The target is a bacterial SGNH hydrolase-type esterase domain-containing protein.

Target sequence: MKKMKKIIIFGDSIAAGLFQGEVAHILDSYLSDALNSLGKTDFTITNLGKKGDSTTSCLERLNQLTKQEKTAEYVVMNVGINDAINQRNNQETYQKNLQQMIQQFRNSHIILVGPSYVDEKIKTQTVPKILIEYGKIAKKVAESMKVDFIDFYHYEKTFEDPSLYLQEDGLHPSKLGYHFLSTLIAQCIQIKEQQ

Starting nanobody, numbered sequentially rather than by an antibody scheme: QVQLQESGGGLVQPGGSLRLSCAASGSSSIPVFMGWYRQDPGKGRELVALISSSGFAAYAGSVKGRFTISRDNAKNTVYLEMSSLKPEDTAVYYCNALVPRRFSSFEQFWGQGTQVTVSS

In silico complex, binder last:
Amino acid sequence: MKKMKKIIIFGDSIAAGLFQGEVAHILDSYLSDALNSLGKTDFTITNLGKKGDSTTSCLERLNQLTKQEKTAEYVVMNVGINDAINQRNNQETYQKNLQQMIQQFRNSHIILVGPSYVDEKIKTQTVPKILIEYGKIAKKVAESMKVDFIDFYHYEKTFEDPSLYLQEDGLHPSKLGYHFLSTLIAQCIQIKEQQ
Amino acid sequence: QVQLQESGGGLVQPGGSLRLSCAASGSSSIPVFMGWYRQDPGKGRELVALISSSGFAAYAGSVKGRFTISRDNAKNTVYLEMSSLKPEDTAVYYCNALVPRRFSSFEQFWGQGTQVTVSS
């Protein structure tokens, strides 16, 4: 009898799979599909994404969860866009908070997703440099704590028109954006499963 | 070293069809995405179609319903079936692949491009 492996998706509205204003968990569906296509049918997904979370509010939620509720084989952490573009946390606080969040999942294989691309023509208060700076912090934290890192901003910018990966609000991923992210996550899990 | 080799471009009349192929060599990993971009002179490259290793395909609005992307993972080859071609489809078409690397990183590779010309 094959035991199911658990994936927790934790973070803000992108982690929650917000689509057209609704928490649709679209990332769960696309990640499950990507894993199934790789022959990985023994996973279940628990989504703990929440609209509007910064790393501070993520920590507050984590402190209220039981150890059992935080137990999983894999944790996908996707948070930081609100820290950066909504000025919820400075860089030092963002770094410290990420470290504490990672520590709360220390028994899991952690995949940290950096803050994603935001279309500055639509989100006119966004400074593009701030997202790059917060992404560098997330990368350094991941390296120092030996967790996997997906530089999603970088991969979105790889394409000549990164707005194709965004909904009309210029922030939340389009269906293409969620498929892209889910494929990157599934590949990271596939690599770990072969070790 | 990963190399992408395109073929199948050429001259075709409006309403005609072409099939582009692109083979990836030198990779020990199956690309997580392969796709086609195109570029008019003096413009940036634009996405035409992408396909994931699991078969998820996405298309630019201007080609949806006329172009079909597919891939053969055993051959590391991506195909673009182009039908109902219009003069506006005239461009250099570039193959693209996103290949997994160690430590949860990915690297992008580009082909040299193949010319598609739709003209009477």

Every structure and binding effect described here comes from computation, not from measurement.

## Trial 1: F33T and L50E

The binder takes F33T in CDR1 and L50E in CDR2, and predicted affinity falls sharply. In the starting design, F33 rests against target F180 and T183, and L50 against target F159. The variant has no reliable modelled pose, so its contacts cannot be read. Shrinking one hydrophobic side chain and charging another plausibly spoils the fit to these phenylalanines, though neither substitution is tested alone.

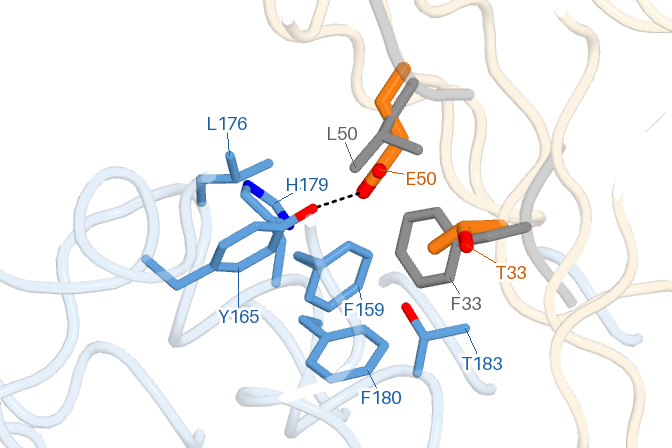
F33T and L50E near target F159, F180 and T183, with old side chains gray, new ones orange and target residues blue. Dashes in these pictures mark polar contacts in a single prediction; the text goes by what most predictions agree on, which may be fewer bonds.

## Trial 2: S52R and R101G

Pairing S52R in CDR2 with R101G in CDR3 is predicted to be very harmful. Binder S52 only grazes target T183, and R101 only grazes target I191. Again no dependable pose emerges, and such faint original contacts do not explain the loss.

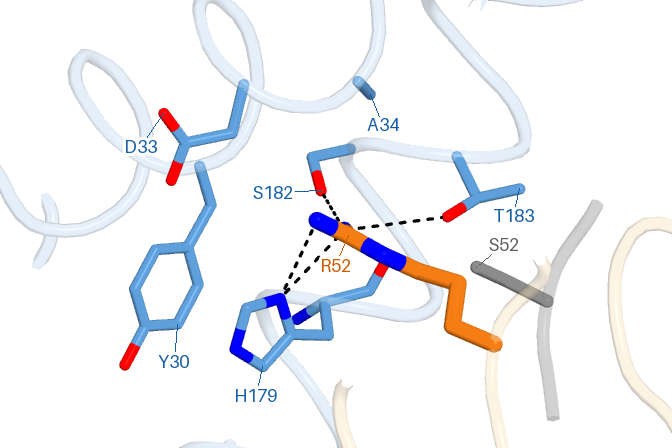
S52R with target D33, H179 and T183 among the surrounding residues.

## Trial 3: F33K

With F33K alone, predicted affinity falls steeply. The lysine still reaches target F180 and adds F159, but gives up T183. Binder R45 and L50 lose their contacts with target E160 and F159, respectively, although the binder's I30 backbone gains a hydrogen bond to target Q187. A flexible, charged side chain seems a poor replacement for a flat ring among aromatic neighbours.

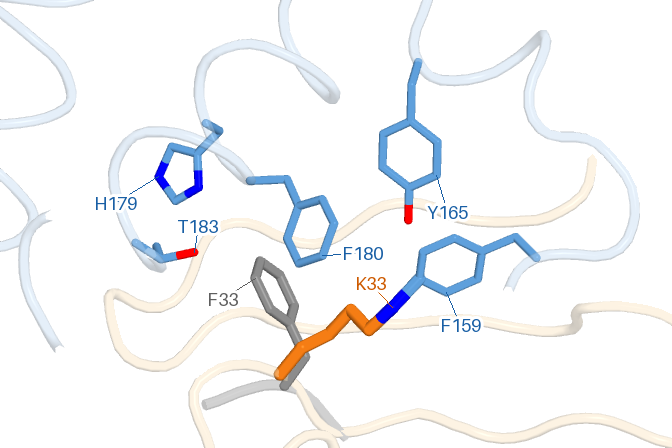
F33K beside target F159, F180 and T183.

## Trial 4: S29Q and F106G

S29Q in CDR1 and F106G in CDR3 are together predicted to be helpful, and the variant becomes the current lead. Binder S29 has no stable contact, whereas Q29 meets target I191. Binder F106 lies against target Y155, L184, Q187 and C188, with a backbone hydrogen bond to Y155; glycine merely brushes Y155.

The pose shifts, however. Binder V32 reaches target L184, and S53 and the I30 backbone hydrogen-bond to target Q187, while framework residues Y37 and R45 lose contacts. Removing the ring may let the binder settle differently, but the credit belongs to the pair.

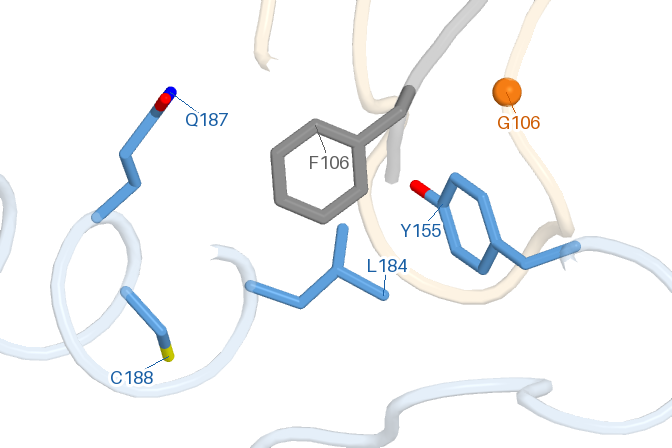
F106G beside target Y155, L184, Q187 and C188.

## Trial 5: S53F and F56Y

Predicted affinity rises with the CDR2 substitutions S53F and F56Y, and both join the current lead. Binder position 53 trades its hydrogen bond to target Q187 for packing against A34, L38 and T183, a largely nonpolar helical surface suited to a phenyl ring. Y56 keeps the old ring's contacts with target L176 and H179 and adds K175. Binder F33 and A58 also gain contact with L176. Broader packing probably outweighs the lost hydrogen bonding, though each substitution's share is unknown.

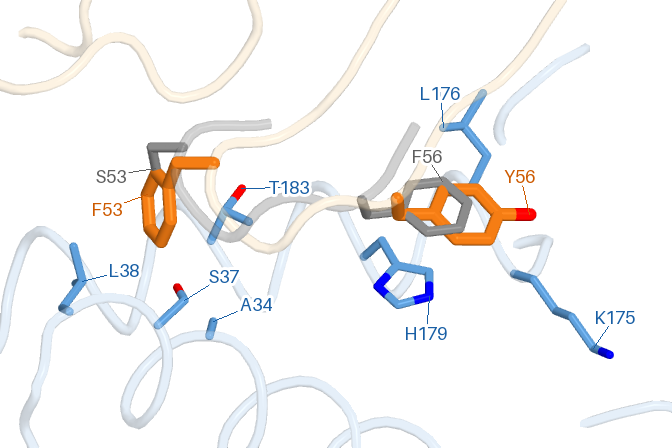
S53F and F56Y with target A34, L38, K175, L176, H179 and T183.

## Trial 6: F33S

F33S in CDR1 is predicted to do great harm. In the current lead, the ring lies against target L176 and F180; serine reaches neither and only skims F159. Binder Y37 and L98 also lose contact with target F159 and T158, respectively. Together with the lysine and threonine variants, this suggests that position 33 needs hydrophobic bulk.

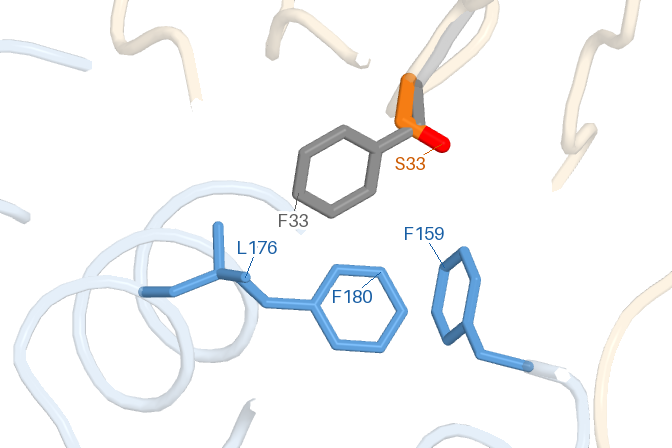
F33S near target F159, L176 and F180.

## Trial 7: V32D and R101M

When V32D in CDR1 is combined with R101M in CDR3, predicted affinity falls a long way. Binder V32 sits against target T183 and L184. Aspartate keeps T183 and hydrogen-bonds to Q187, but leaves L184. The backbone of binder R101 bonds to target Y155, whereas M101 makes no lasting contact. Placing a charge by a nonpolar patch may be costly, but the CDR3 change could matter too.

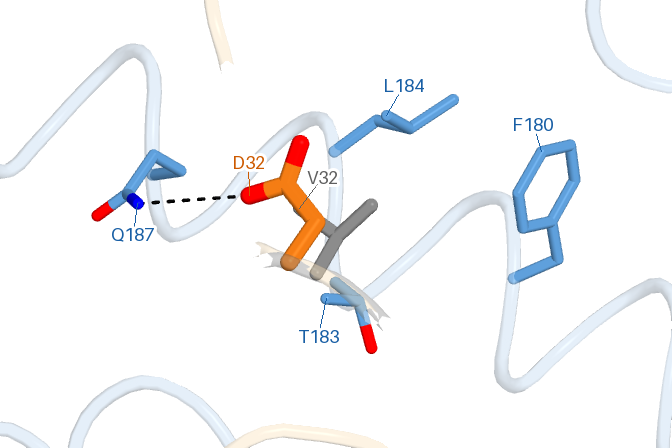
V32D beside target F180, T183, L184 and Q187.

## Trial 8: Y56R and S105D

The prediction for Y56R in CDR2 with S105D in CDR3 is a large fall in affinity. Arginine retains target H179, touches target Y30 and forms a salt bridge with target D33, but abandons the tyrosine's contacts with K175 and L176. Binder position 105 meets target H154 as either serine or aspartate. The new salt bridge does not rescue the pair, perhaps because an exposed ion pair repays little of the lost ring packing.

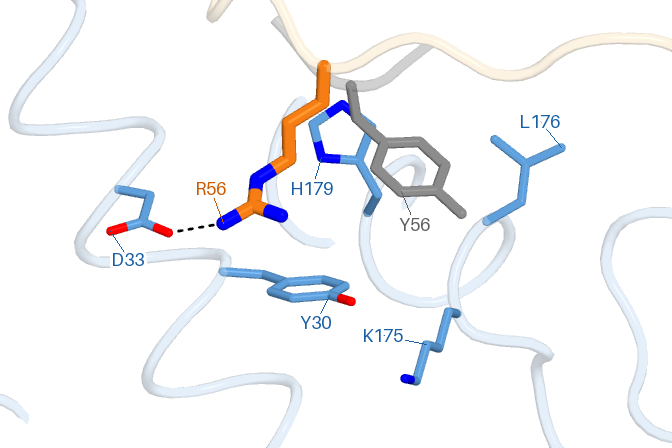
Y56R with target Y30, D33, K175, L176 and H179.

## Trial 9: Y56L

On its own, Y56L is predicted to be strongly harmful. Leucine preserves the contacts with target L176 and H179 but loses K175, and binder F103 in CDR3 stops packing against target K139. Hydrophobic character alone therefore seems insufficient here. The site probably prefers the reach and flat face of an aromatic ring.

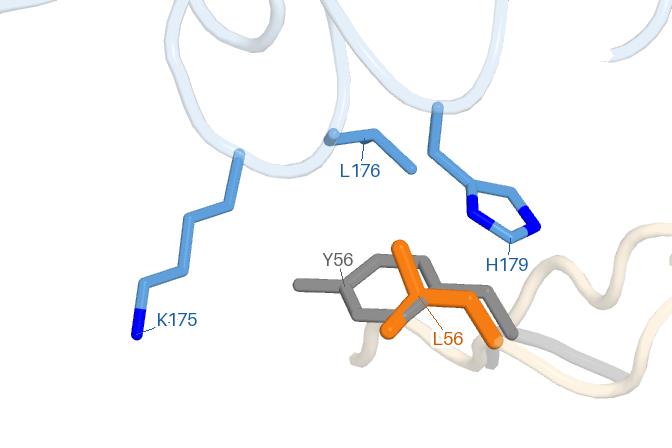
Y56L beside target K175, L176 and H179.

## Trial 10: F53Y and F103D

F53Y in CDR2 and F103D in CDR3 leave predicted affinity about level, and the current lead stays. Y53 keeps the packing on target A34, L38 and T183, adds Q187, and hydrogen-bonds to the backbone of T183 and Q187. D103 retains a backbone bond to target K139 but sheds the ring's packing on K139, A142, E143 and F149. Nearby, binder S104 gains a backbone bond with target D151, while R102 loses its salt bridge to target D148. Gains and losses may be cancelling, so neither substitution is shown to be neutral alone.

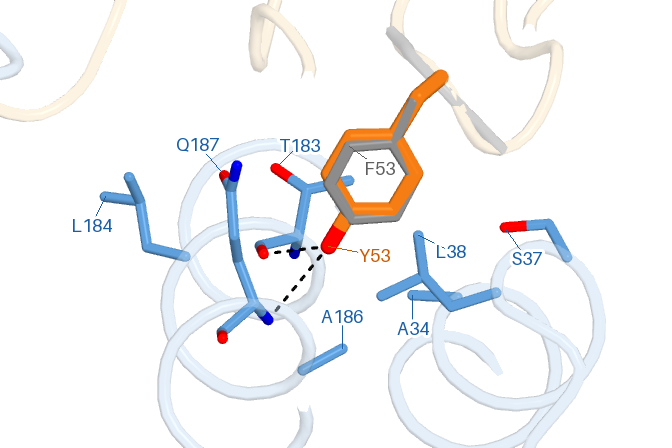
F53Y with target A34, L38, T183 and Q187.

## Trial 11: F53L and R102H

F53L in CDR2 plus R102H in CDR3 is predicted to be harmless but no better, so neither is kept. Leucine holds target L38 and T183 and exchanges A34 for Q187. Histidine hardly touches target D148, the arginine's salt-bridge partner, while binder framework residues Y37 and L47 pick up target E160. Position 53 appears to accept several bulky, largely nonpolar side chains, and the salt bridge looks dispensable in this combination.

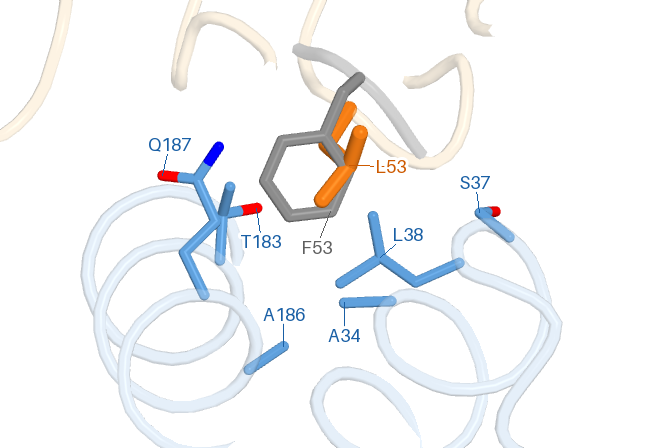
F53L with target A34, L38, T183 and Q187.

## Trial 12: F103A and S105L

Predicted affinity falls heavily with F103A and S105L, both in CDR3. Alanine keeps none of F103's hold on target K139, A142, E143 and F149, and L105 leaves target H154 for a glancing contact with Y155. Binder R101 and R102 also lose their bonds to target Y155 and D148. Since the variant carrying D103 holds level without the ring, the likelier explanation is a wider dislodging of the loop, to which either substitution could contribute.

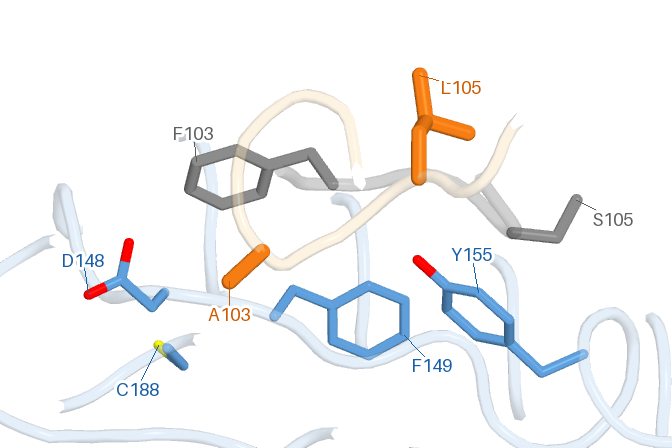
F103A and S105L near target D148, F149, Y155 and C188, with the old binder laid onto the new pose.

## Trial 13: Y56P and L98P

Y56P in CDR2 and L98P in CDR3 are jointly predicted to be very harmful. P56 keeps target H179 but loses K175 and L176. Binder L98 nestles against target T158, F159 and F180, whereas P98 only brushes Y155. Proline offers less reach, restricts the backbone and cannot donate a backbone hydrogen bond, so both packing and loop shape may suffer.

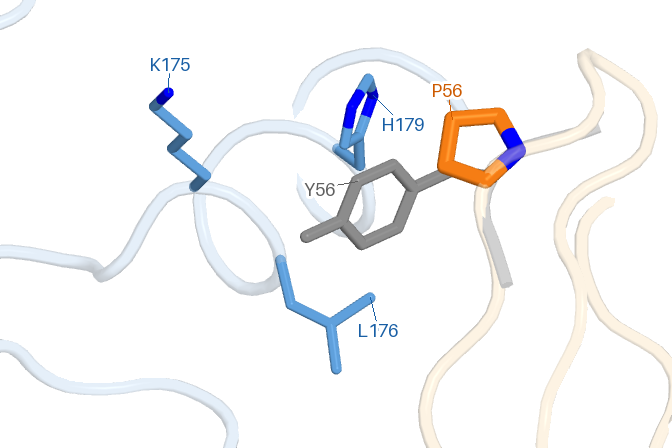
Y56P beside target K175, L176 and H179.

## Trial 14: V32S

With V32S alone in CDR1, predicted affinity falls clearly, though less than in the preceding trial. Valine's packing on target T183 and L184 dwindles to faint contact with those residues and Q187. Binder L98 also slips off target T158 and F159. The valine's branched, nonpolar side chain probably fills a space that the smaller, polar serine cannot.

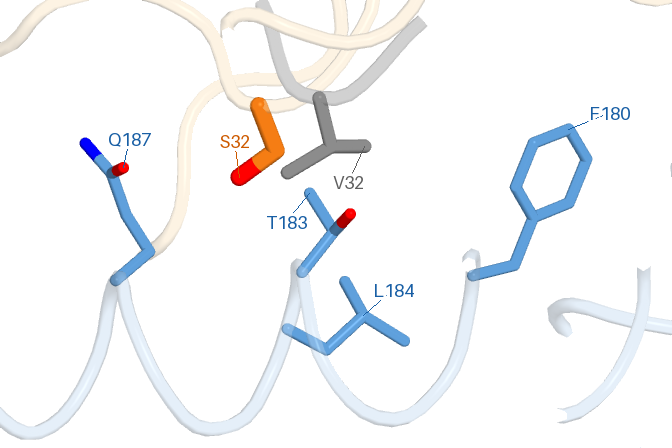
V32S beside target F180, T183, L184 and Q187.

## Trial 15: P100M

P100M in CDR3 is predicted to be helpful and enters the current lead. Proline touches only target Q187, while methionine extends across L184, Q187 and C188, a surface that binder F106 covers in the starting design. Binder V32 trades target T183 for F180, and R102 and F103 add packing on target C188 and D148, respectively. A long, flexible, nonpolar side chain seems well matched to this face of the helix.

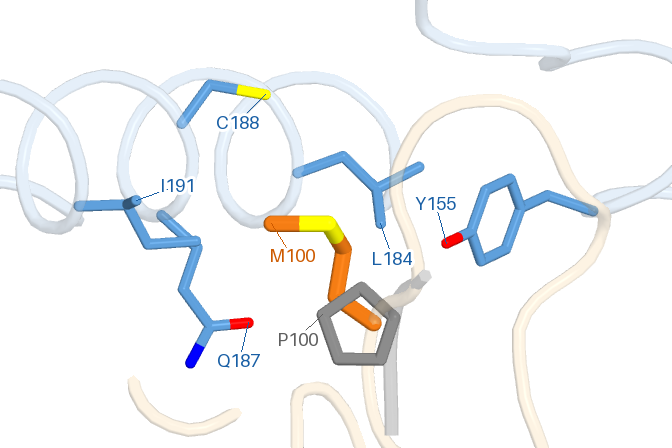
P100M with target L184, Q187 and C188.

## Trial 16: V32N and R101Y

V32N in CDR1 with R101Y in CDR3 brings a large fall in predicted affinity. Asparagine hydrogen-bonds to target T183 and Q187 but surrenders the valine's packing on F180 and L184. Y101 loses the backbone bond to target Y155, and binder F103 comes away from target K139. The two effects cannot be separated, but every variant with a polar residue at position 32 fares worse, consistent with a need for nonpolar packing.

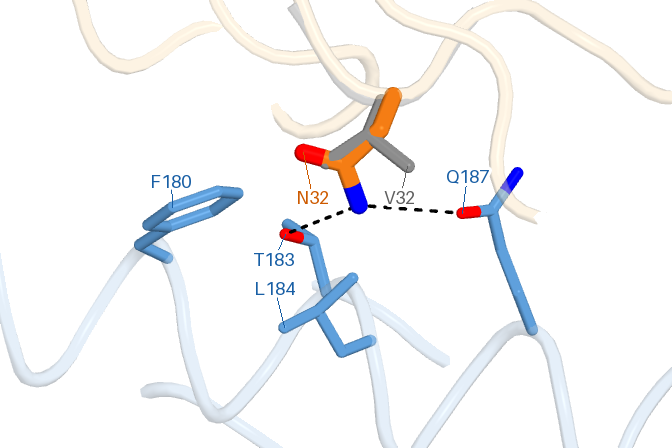
V32N beside target F180, T183, L184 and Q187.

## What the target wants

The best design overall comes from trial 15. It carries S29Q, S53F, F56Y, P100M and F106G, has a confidently modelled interface, and is predicted to bind far better than the starting nanobody.

Final sequence: QVQLQESGGGLVQPGGSLRLSCAASGSSQIPVFMGWYRQDPGKGRELVALISFSGYAAYAGSVKGRFTISRDNAKNTVYLEMSSLKPEDTAVYYCNALVMRRFSSGEQFWGQGTQVTVSS

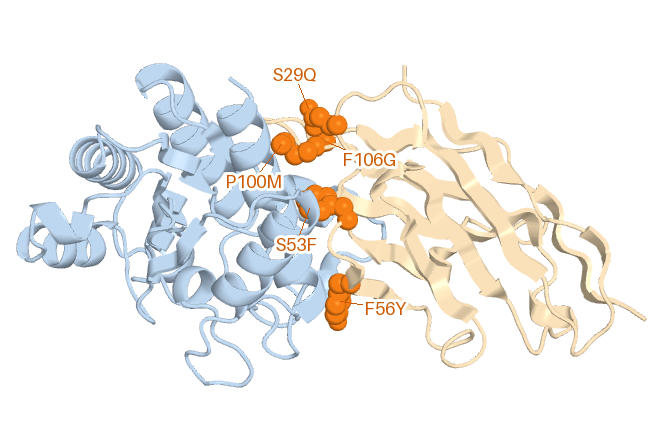
The whole final complex, with the target pale blue, the binder pale orange and side chains that differ from the start as orange spheres.

The predictions favor nonpolar coverage of the target's helical surface from L176 to C188 and of neighbouring F159. On the binder, single substitutions support valine at 32 against F180 and L184, phenylalanine at 33 against L176 and F180, an aromatic ring at 56 against K175, L176 and H179, and methionine at 100 across L184, Q187 and C188.

Paired substitutions give less certain support for leucines at binder positions 50 and 98 against target F159, a bulky, largely nonpolar residue at 53 by target L38 and T183, and glycine at 106 together with Q29. They also favor keeping binder R101 and the CDR3 backbone bonds to target Y155 and K139, while positions 102 and 103 tolerate some change.

The substitutions to avoid are small polar or charged residues at binder positions 32 and 33, loss of the ring at 56, and probably proline at 98. In these predictions, a new hydrogen bond or salt bridge is not enough to redeem a variant that gives up the central nonpolar packing.